Engineer: The target is H/ACA ribonucleoprotein complex subunit GAR1 from Halobacteriales.

Target sequence: MKRAGDVVRSAQGLAIVRCPDDDHPDIGAEVVDERLTDVGRVVDVFGPVSKPYLAVTPDDATPAELLGAKLYVR

Starting nanobody: QVQLVETGGGLVQPGGSLRLSCTASGFPFDKGFSNWVRQAPGKGLEWLSSILSDSSPILYADSVKGRFTISRDNAKNTLYLQMNSLQPDDTAVYFCAKYVPRSSGSQHWYWGQGTQVTVSS

Structure prediction before any mutation:
Amino acid sequence: MKRAGDVVRSAQGLAIVRCPDDDHPDIGAEVVDERLTDVGRVVDVFGPVSKPYLAVTPDDATPAELLGAKLYVR
Amino acid sequence: QVQLVETGGGLVQPGGSLRLSCTASGFPFDKGFSNWVRQAPGKGLEWLSSILSDSSPILYADSVKGRFTISRDNAKNTLYLQMNSLQPDDTAVYFCAKYVPRSSGSQHWYWGQGTQVTVSS
């Protein structure tokens, strides 16, 4: 599985994920945690081109509950 | 179809201020994050700031924190960058940028033509 990044911030119902490099998932990608539990979906890409941020809408958890989580592309 | 136009650049003295504007057509700023980036002569693109559709959250690069303020006016479909305490190192072409989703195709960053900011005494 490909690493999406780490949740570094929460805001307005979104988990903000910092990518480790420019090989980021597209908008629409489903993401899971280290336990392969469904987390949510990428809804935006922003920030630096070389290490972008992703905005992820969680399926069930609040974004604050996801802080520090490592996420992966399904 | 998506068009972004930056304005408001110019020549200022060190310590001066400028306010940049970006207008969008074919895609409203009221969805997703919008971004400011710049490119200094002979350098790559540097991300400066991002703002979500309803003005929160806001993120800044460390190089501009405390000096630059991103904002938006959804009624005018306009993105702003207020730049204070400008220094010669801020000399660059400034672009607004948007990552545009497609329902069934490649997704792309879109940029305007840019607006030149020159900080010189």

Analyst: All structures and binding outcomes here are computed, not measured.

Engineer: Numbering sequentially along each chain, the first candidate is P57L/R102S. Binder P57 in CDR2 rests on target A11, while R102 in CDR3 has no lasting contact. Is it predicted to bind worse than the start?

Analyst: No, better, and both substitutions are kept. L57 reaches target I16 as well as A11. Leucine plausibly covers more of this nonpolar strand surface, though its effect can't be separated from that of R102S.

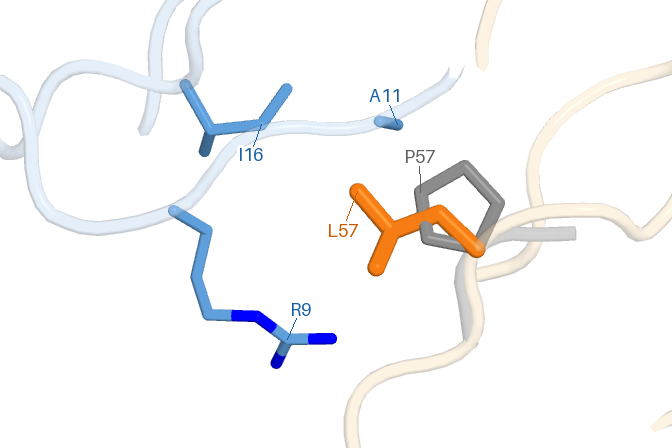
P57L with target R9, A11 and I16, showing the old side chain in gray, the new one in orange and target residues in blue. In every panel, a dashed line is a polar contact in that particular model; the discussion ignores those that don't recur across predictions.

Engineer: In the binder, N35 in CDR1 hydrogen-bonds to the target's G47 backbone, L57 touches target A11 and I16, and Y99 in CDR3 lies against target H24, I27 and V45. Does N35G/L57V/Y99H hold on more tightly in the model?

Analyst: Seemingly not; its grip loosens greatly. No reliable pose emerges. All three side chains shrink, which may remove several supports at once.

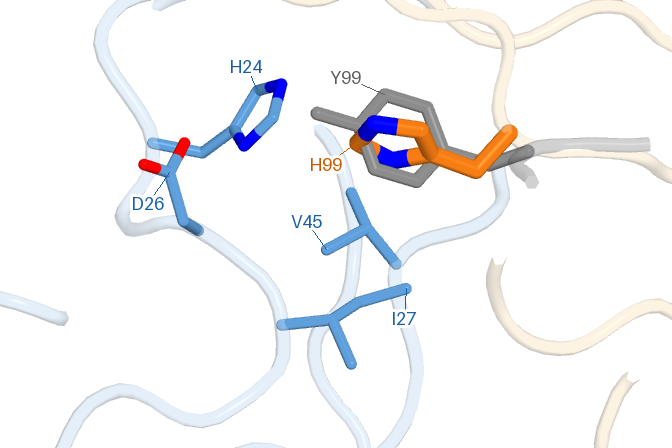
Y99H with target H24, D26, I27 and V45.

Engineer: Binder P101 in CDR3 touches target I27. After P101V, how well is the nanobody predicted to bind?

Analyst: Probably better than before, so the substitution stays. V101 also touches I27, so the contacts don't explain the gain. Replacing proline may let the loop settle more comfortably.

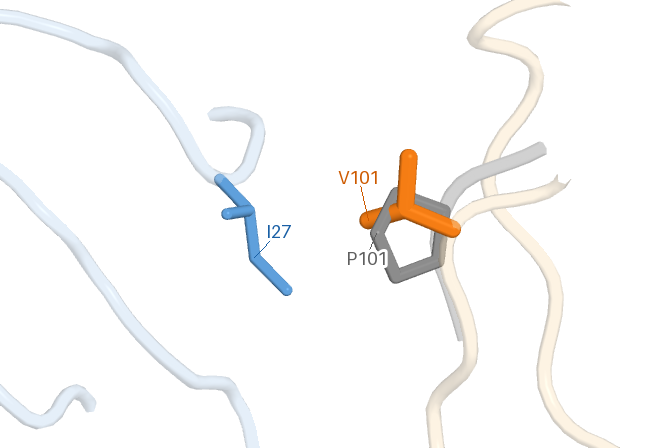
P101V beside target I27.

Engineer: Binder L57 sits on target A11 and I16, I58 grazes target R9, and V100 has no stable partner. What is the expected affinity change for L57M/I58T/V100L?

Analyst: An increase, and all three carry forward. M57 adds target R9 to A11 and I16, while T58 still only grazes R9 and L100 makes no regular contact. Flexible methionine may lie well along the arginine's carbon stem, but no substitution is isolated here.

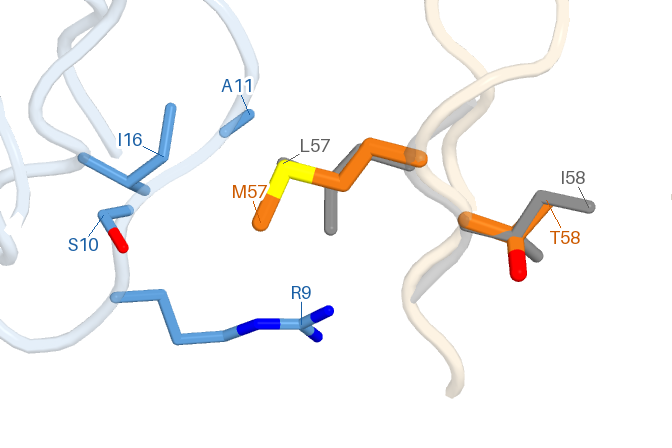
L57M and I58T with target R9, S10, A11 and I16.

Engineer: Binder Q107 in CDR3 leans on target D26 and I27 and hydrogen-bonds to the I27 backbone. Is Q107T predicted to bind worse than the best design so far?

Analyst: Yes, it is worse. Binder T107 and Y99 both touch and hydrogen-bond to D26, but position 107 lets go of I27, and binder W109 loses target V49. Threonine is probably too short to reach the backbone as glutamine does.

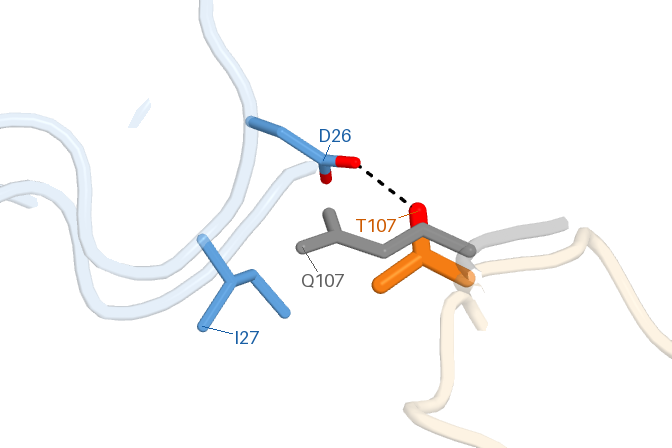
Q107T with target D26 and I27.

Engineer: Binder F33 in CDR1 presses against target I16 and F46, with a backbone hydrogen bond to target D44. Does F33K have a tighter modelled hold?

Analyst: Seemingly not; it is far looser, with no dependable pose. Putting a charge on this hydrophobic patch is likely costly.

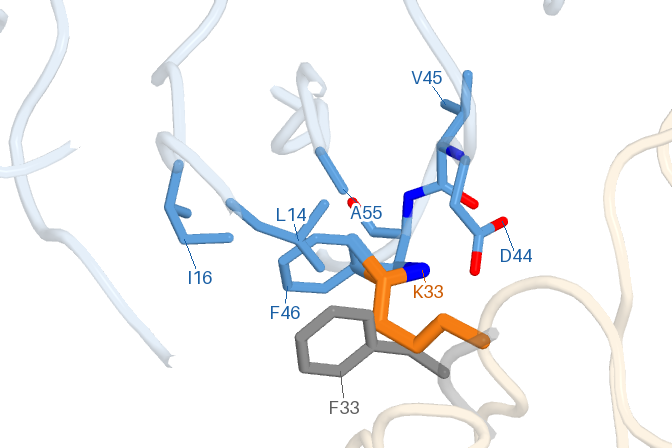
F33K with target L14, I16, D44, V45, F46 and A55.

Engineer: Binder G32 skims target D44, M57 covers target R9, A11 and I16, and Q107 holds target D26 and I27. After G32Y/M57F/Q107G, how well is the nanobody expected to bind?

Analyst: Probably far less well. Binder Y32 and F33 lie against D44, binder K98 forms a salt bridge with it, and binder N35 meets target F46. F57 keeps methionine's partners, but G107 has only a backbone hydrogen bond to D26, and F33 loses I16. The losses at I27 and I16 may outweigh the additions.

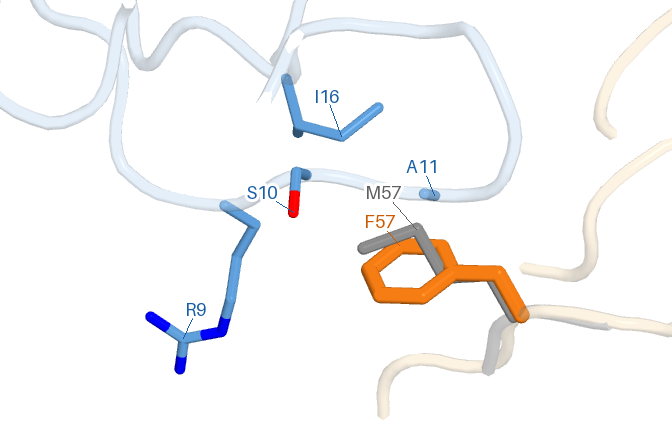
M57F with target R9, S10, A11 and I16.

Engineer: Binder T58 brushes target R9, and Y99 contacts target H24, I27 and V45. What affinity change is expected for T58D/Y99K?

Analyst: A large decrease. D58 still hardly meets R9, despite their opposite charges. K99 keeps I27 and V45 but loses H24. Binder N35 also loses its bond to target G47, and binder W109 leaves target V49. The missing aromatic ring is a plausible cause, though D58 may contribute.

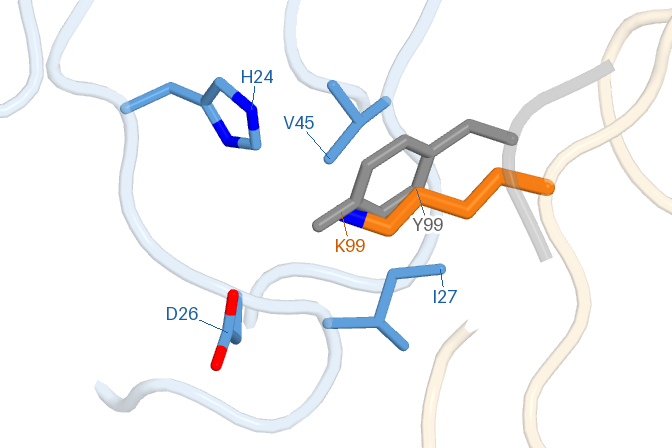
Y99K with target H24, D26, I27 and V45.

Engineer: M57W replaces the methionine lying across target R9, A11 and I16. Is its predicted binding worse than that of the best design so far?

Analyst: Yes, far worse. W57 keeps those partners and adds target F46, but binder L59 loses F46 and binder L52 loses target L14. The bulky ring seems to displace its neighbours, so an extra contact need not help.

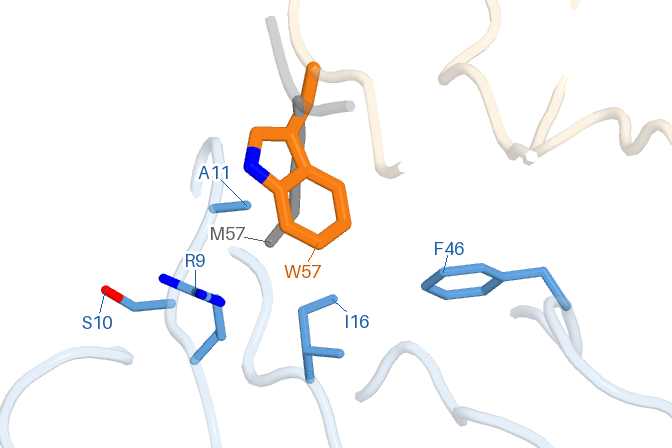
M57W with target R9, S10, A11, I16 and F46.

Engineer: Binder V101 rests against target I27. Is V101R predicted to hold on more tightly?

Analyst: Seemingly not; its grip stays similar, and valine remains. R101 hydrogen-bonds to the I27 backbone, perhaps an even trade for the nonpolar contact.

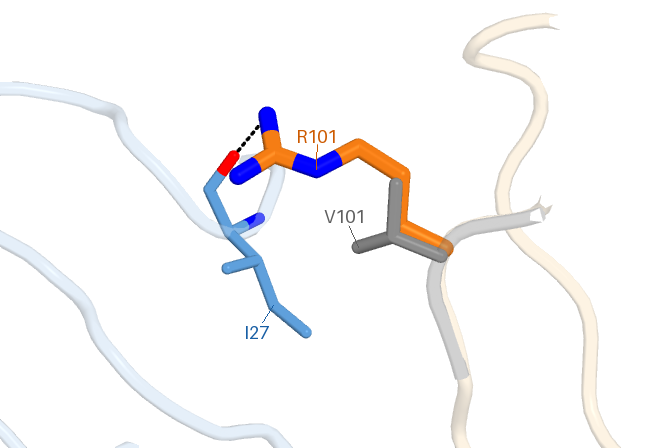
V101R beside target I27.

Engineer: G32A/Y99E changes the glycine just reaching target D44 and the tyrosine against target H24, I27 and V45. How well does this candidate bind in the model?

Analyst: Probably much less well than before, and its pose is too uncertain to read. Glutamate would put a negative charge near target D26 and nonpolar side chains, though alanine's share is unknown.

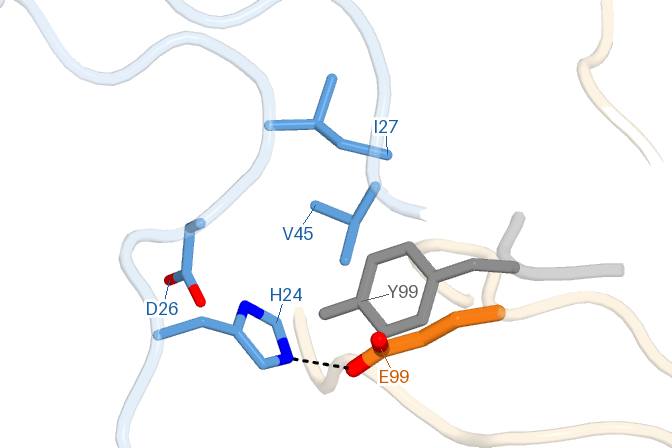
Y99E with target H24, D26, I27 and V45.

Engineer: Binder Q107 engages target D26 and I27, and W109 in CDR3 lies on target F46 and V49. What is the expected affinity change for Q107Y/W109F?

Analyst: A steep decrease. Y107 touches I27 without the hydrogen bond or the D26 contact, and F109 meets target V45 and F46 but not V49. Binder W47 gains target Y53, while binder V101 loses I27. Losing either glutamine's amide or tryptophan's broad ring could be responsible.

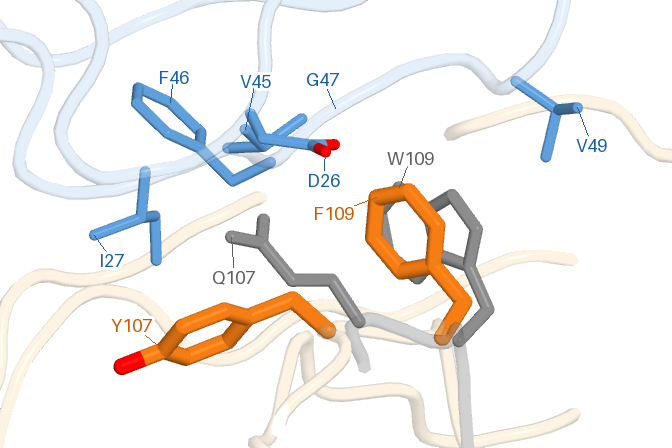
Q107Y and W109F with target D26, I27, V45, F46, G47 and V49.

Engineer: Binder S50 in CDR2 sits against target F46. Is S50L predicted to be worse than the best design so far?

Analyst: Yes, by a wide margin, and no trustworthy pose appears. Leucine would normally suit a phenylalanine partner, so the likely problem is lack of room.

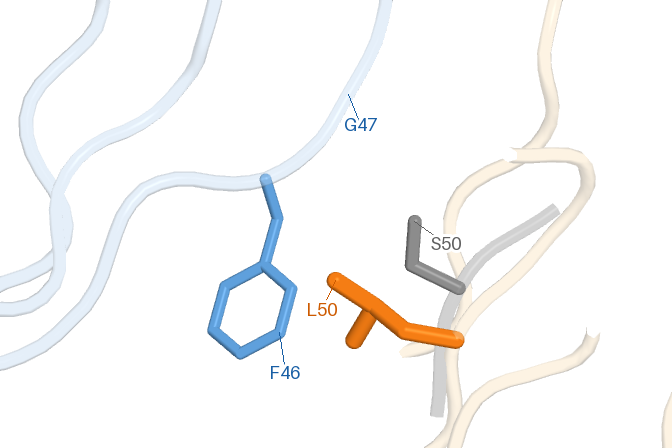
S50L with target F46 and G47.

Engineer: F33Y adds a hydroxyl to the ring contacting target I16 and F46. Does the modelled grip tighten?

Analyst: Seemingly not; it loosens sharply. Y33 keeps F46 and the backbone bond to target D44 but loses I16. Binder M57 also loses I16, and binder L52 leaves target L14. Together with F33K, this suggests the site tolerates polar groups poorly.

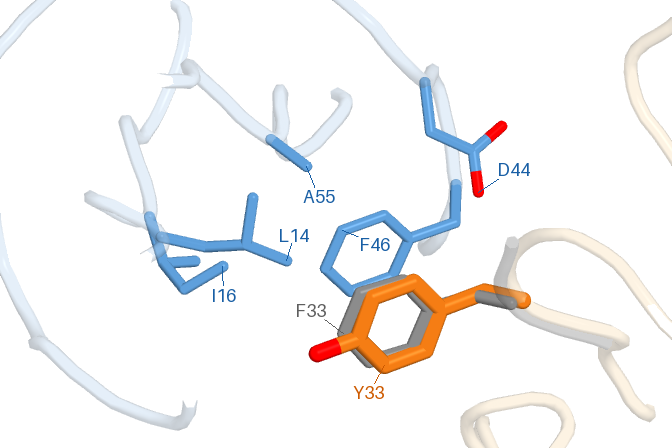
F33Y with target L14, I16, D44, F46 and A55.

Engineer: Binder N35 bonds to the target's G47 backbone, and S50 adjoins target F46. After N35I/S50Q, how good is the predicted binding?

Analyst: Probably far poorer than before, with no convincing pose. Isoleucine's side chain cannot make that hydrogen bond, and glutamine may crowd position 50, as leucine seems to.

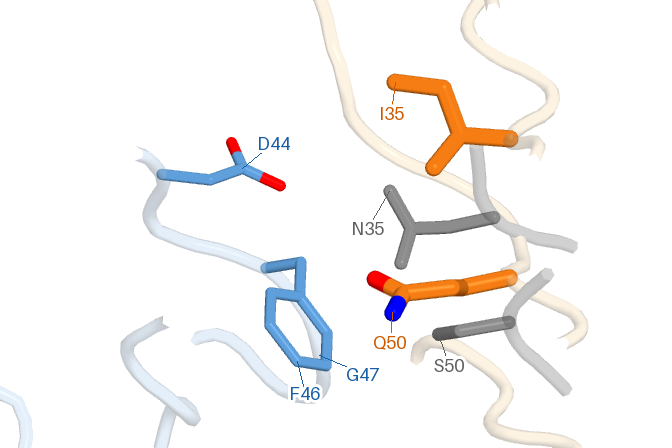
N35I and S50Q with target D44, F46 and G47.

Engineer: V101I enlarges the valine touching target I27. What change in affinity is expected?

Analyst: None to speak of, so valine stays. I101 contacts the same residue, and its extra carbon apparently adds little.

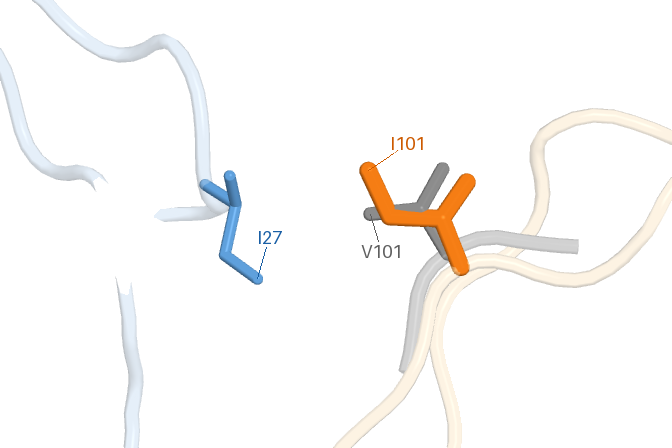
V101I beside target I27.

Engineer: Which design is best overall?

Analyst: The one carrying P57M/I58T/V100L/P101V/R102S. It is predicted to bind far better than the start, with a confidently modelled interface.

Final sequence: QVQLVETGGGLVQPGGSLRLSCTASGFPFDKGFSNWVRQAPGKGLEWLSSILSDSSMTLYADSVKGRFTISRDNAKNTLYLQMNSLQPDDTAVYFCAKYLVSSSGSQHWYWGQGTQVTVSS

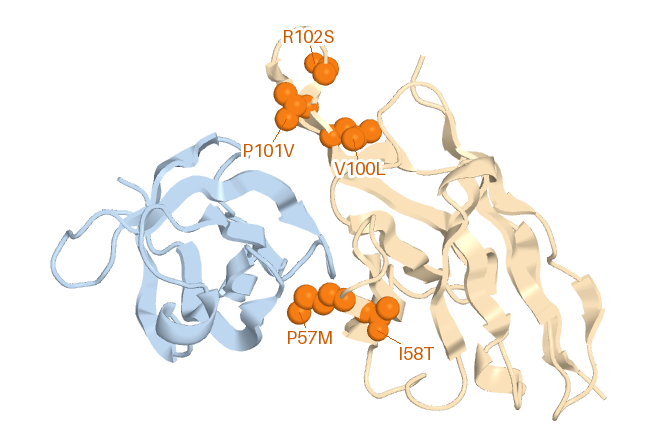
The whole final complex, with the target pale blue, the binder pale orange and side chains that differ from the start as orange spheres.

Engineer: What does this target want from a binder?

Analyst: The predictions favor close nonpolar cover of the target's strands around A11, L14, I16 and F46. On the binder, that means phenylalanine at 33, a flexible hydrophobic chain such as methionine at 57, and a small residue at 50. Binder L52, L59 and framework W47 extend the contact surface, though none is varied.

At the target's H24 to I27 loop, they favor binder Y99 and Q107, with valine, isoleucine or arginine about equal at 101. Along the target's F46 to V49 stretch, they favor binder N35 for its hydrogen bond to the backbone and W109 for its broad ring. The evidence for N35, Y99 and W109 comes only from combined substitutions.

They disfavor a charge or hydroxyl at 33, bulk at 50, tryptophan at 57, a shorter side chain at 107 and, less certainly, a charge at 99.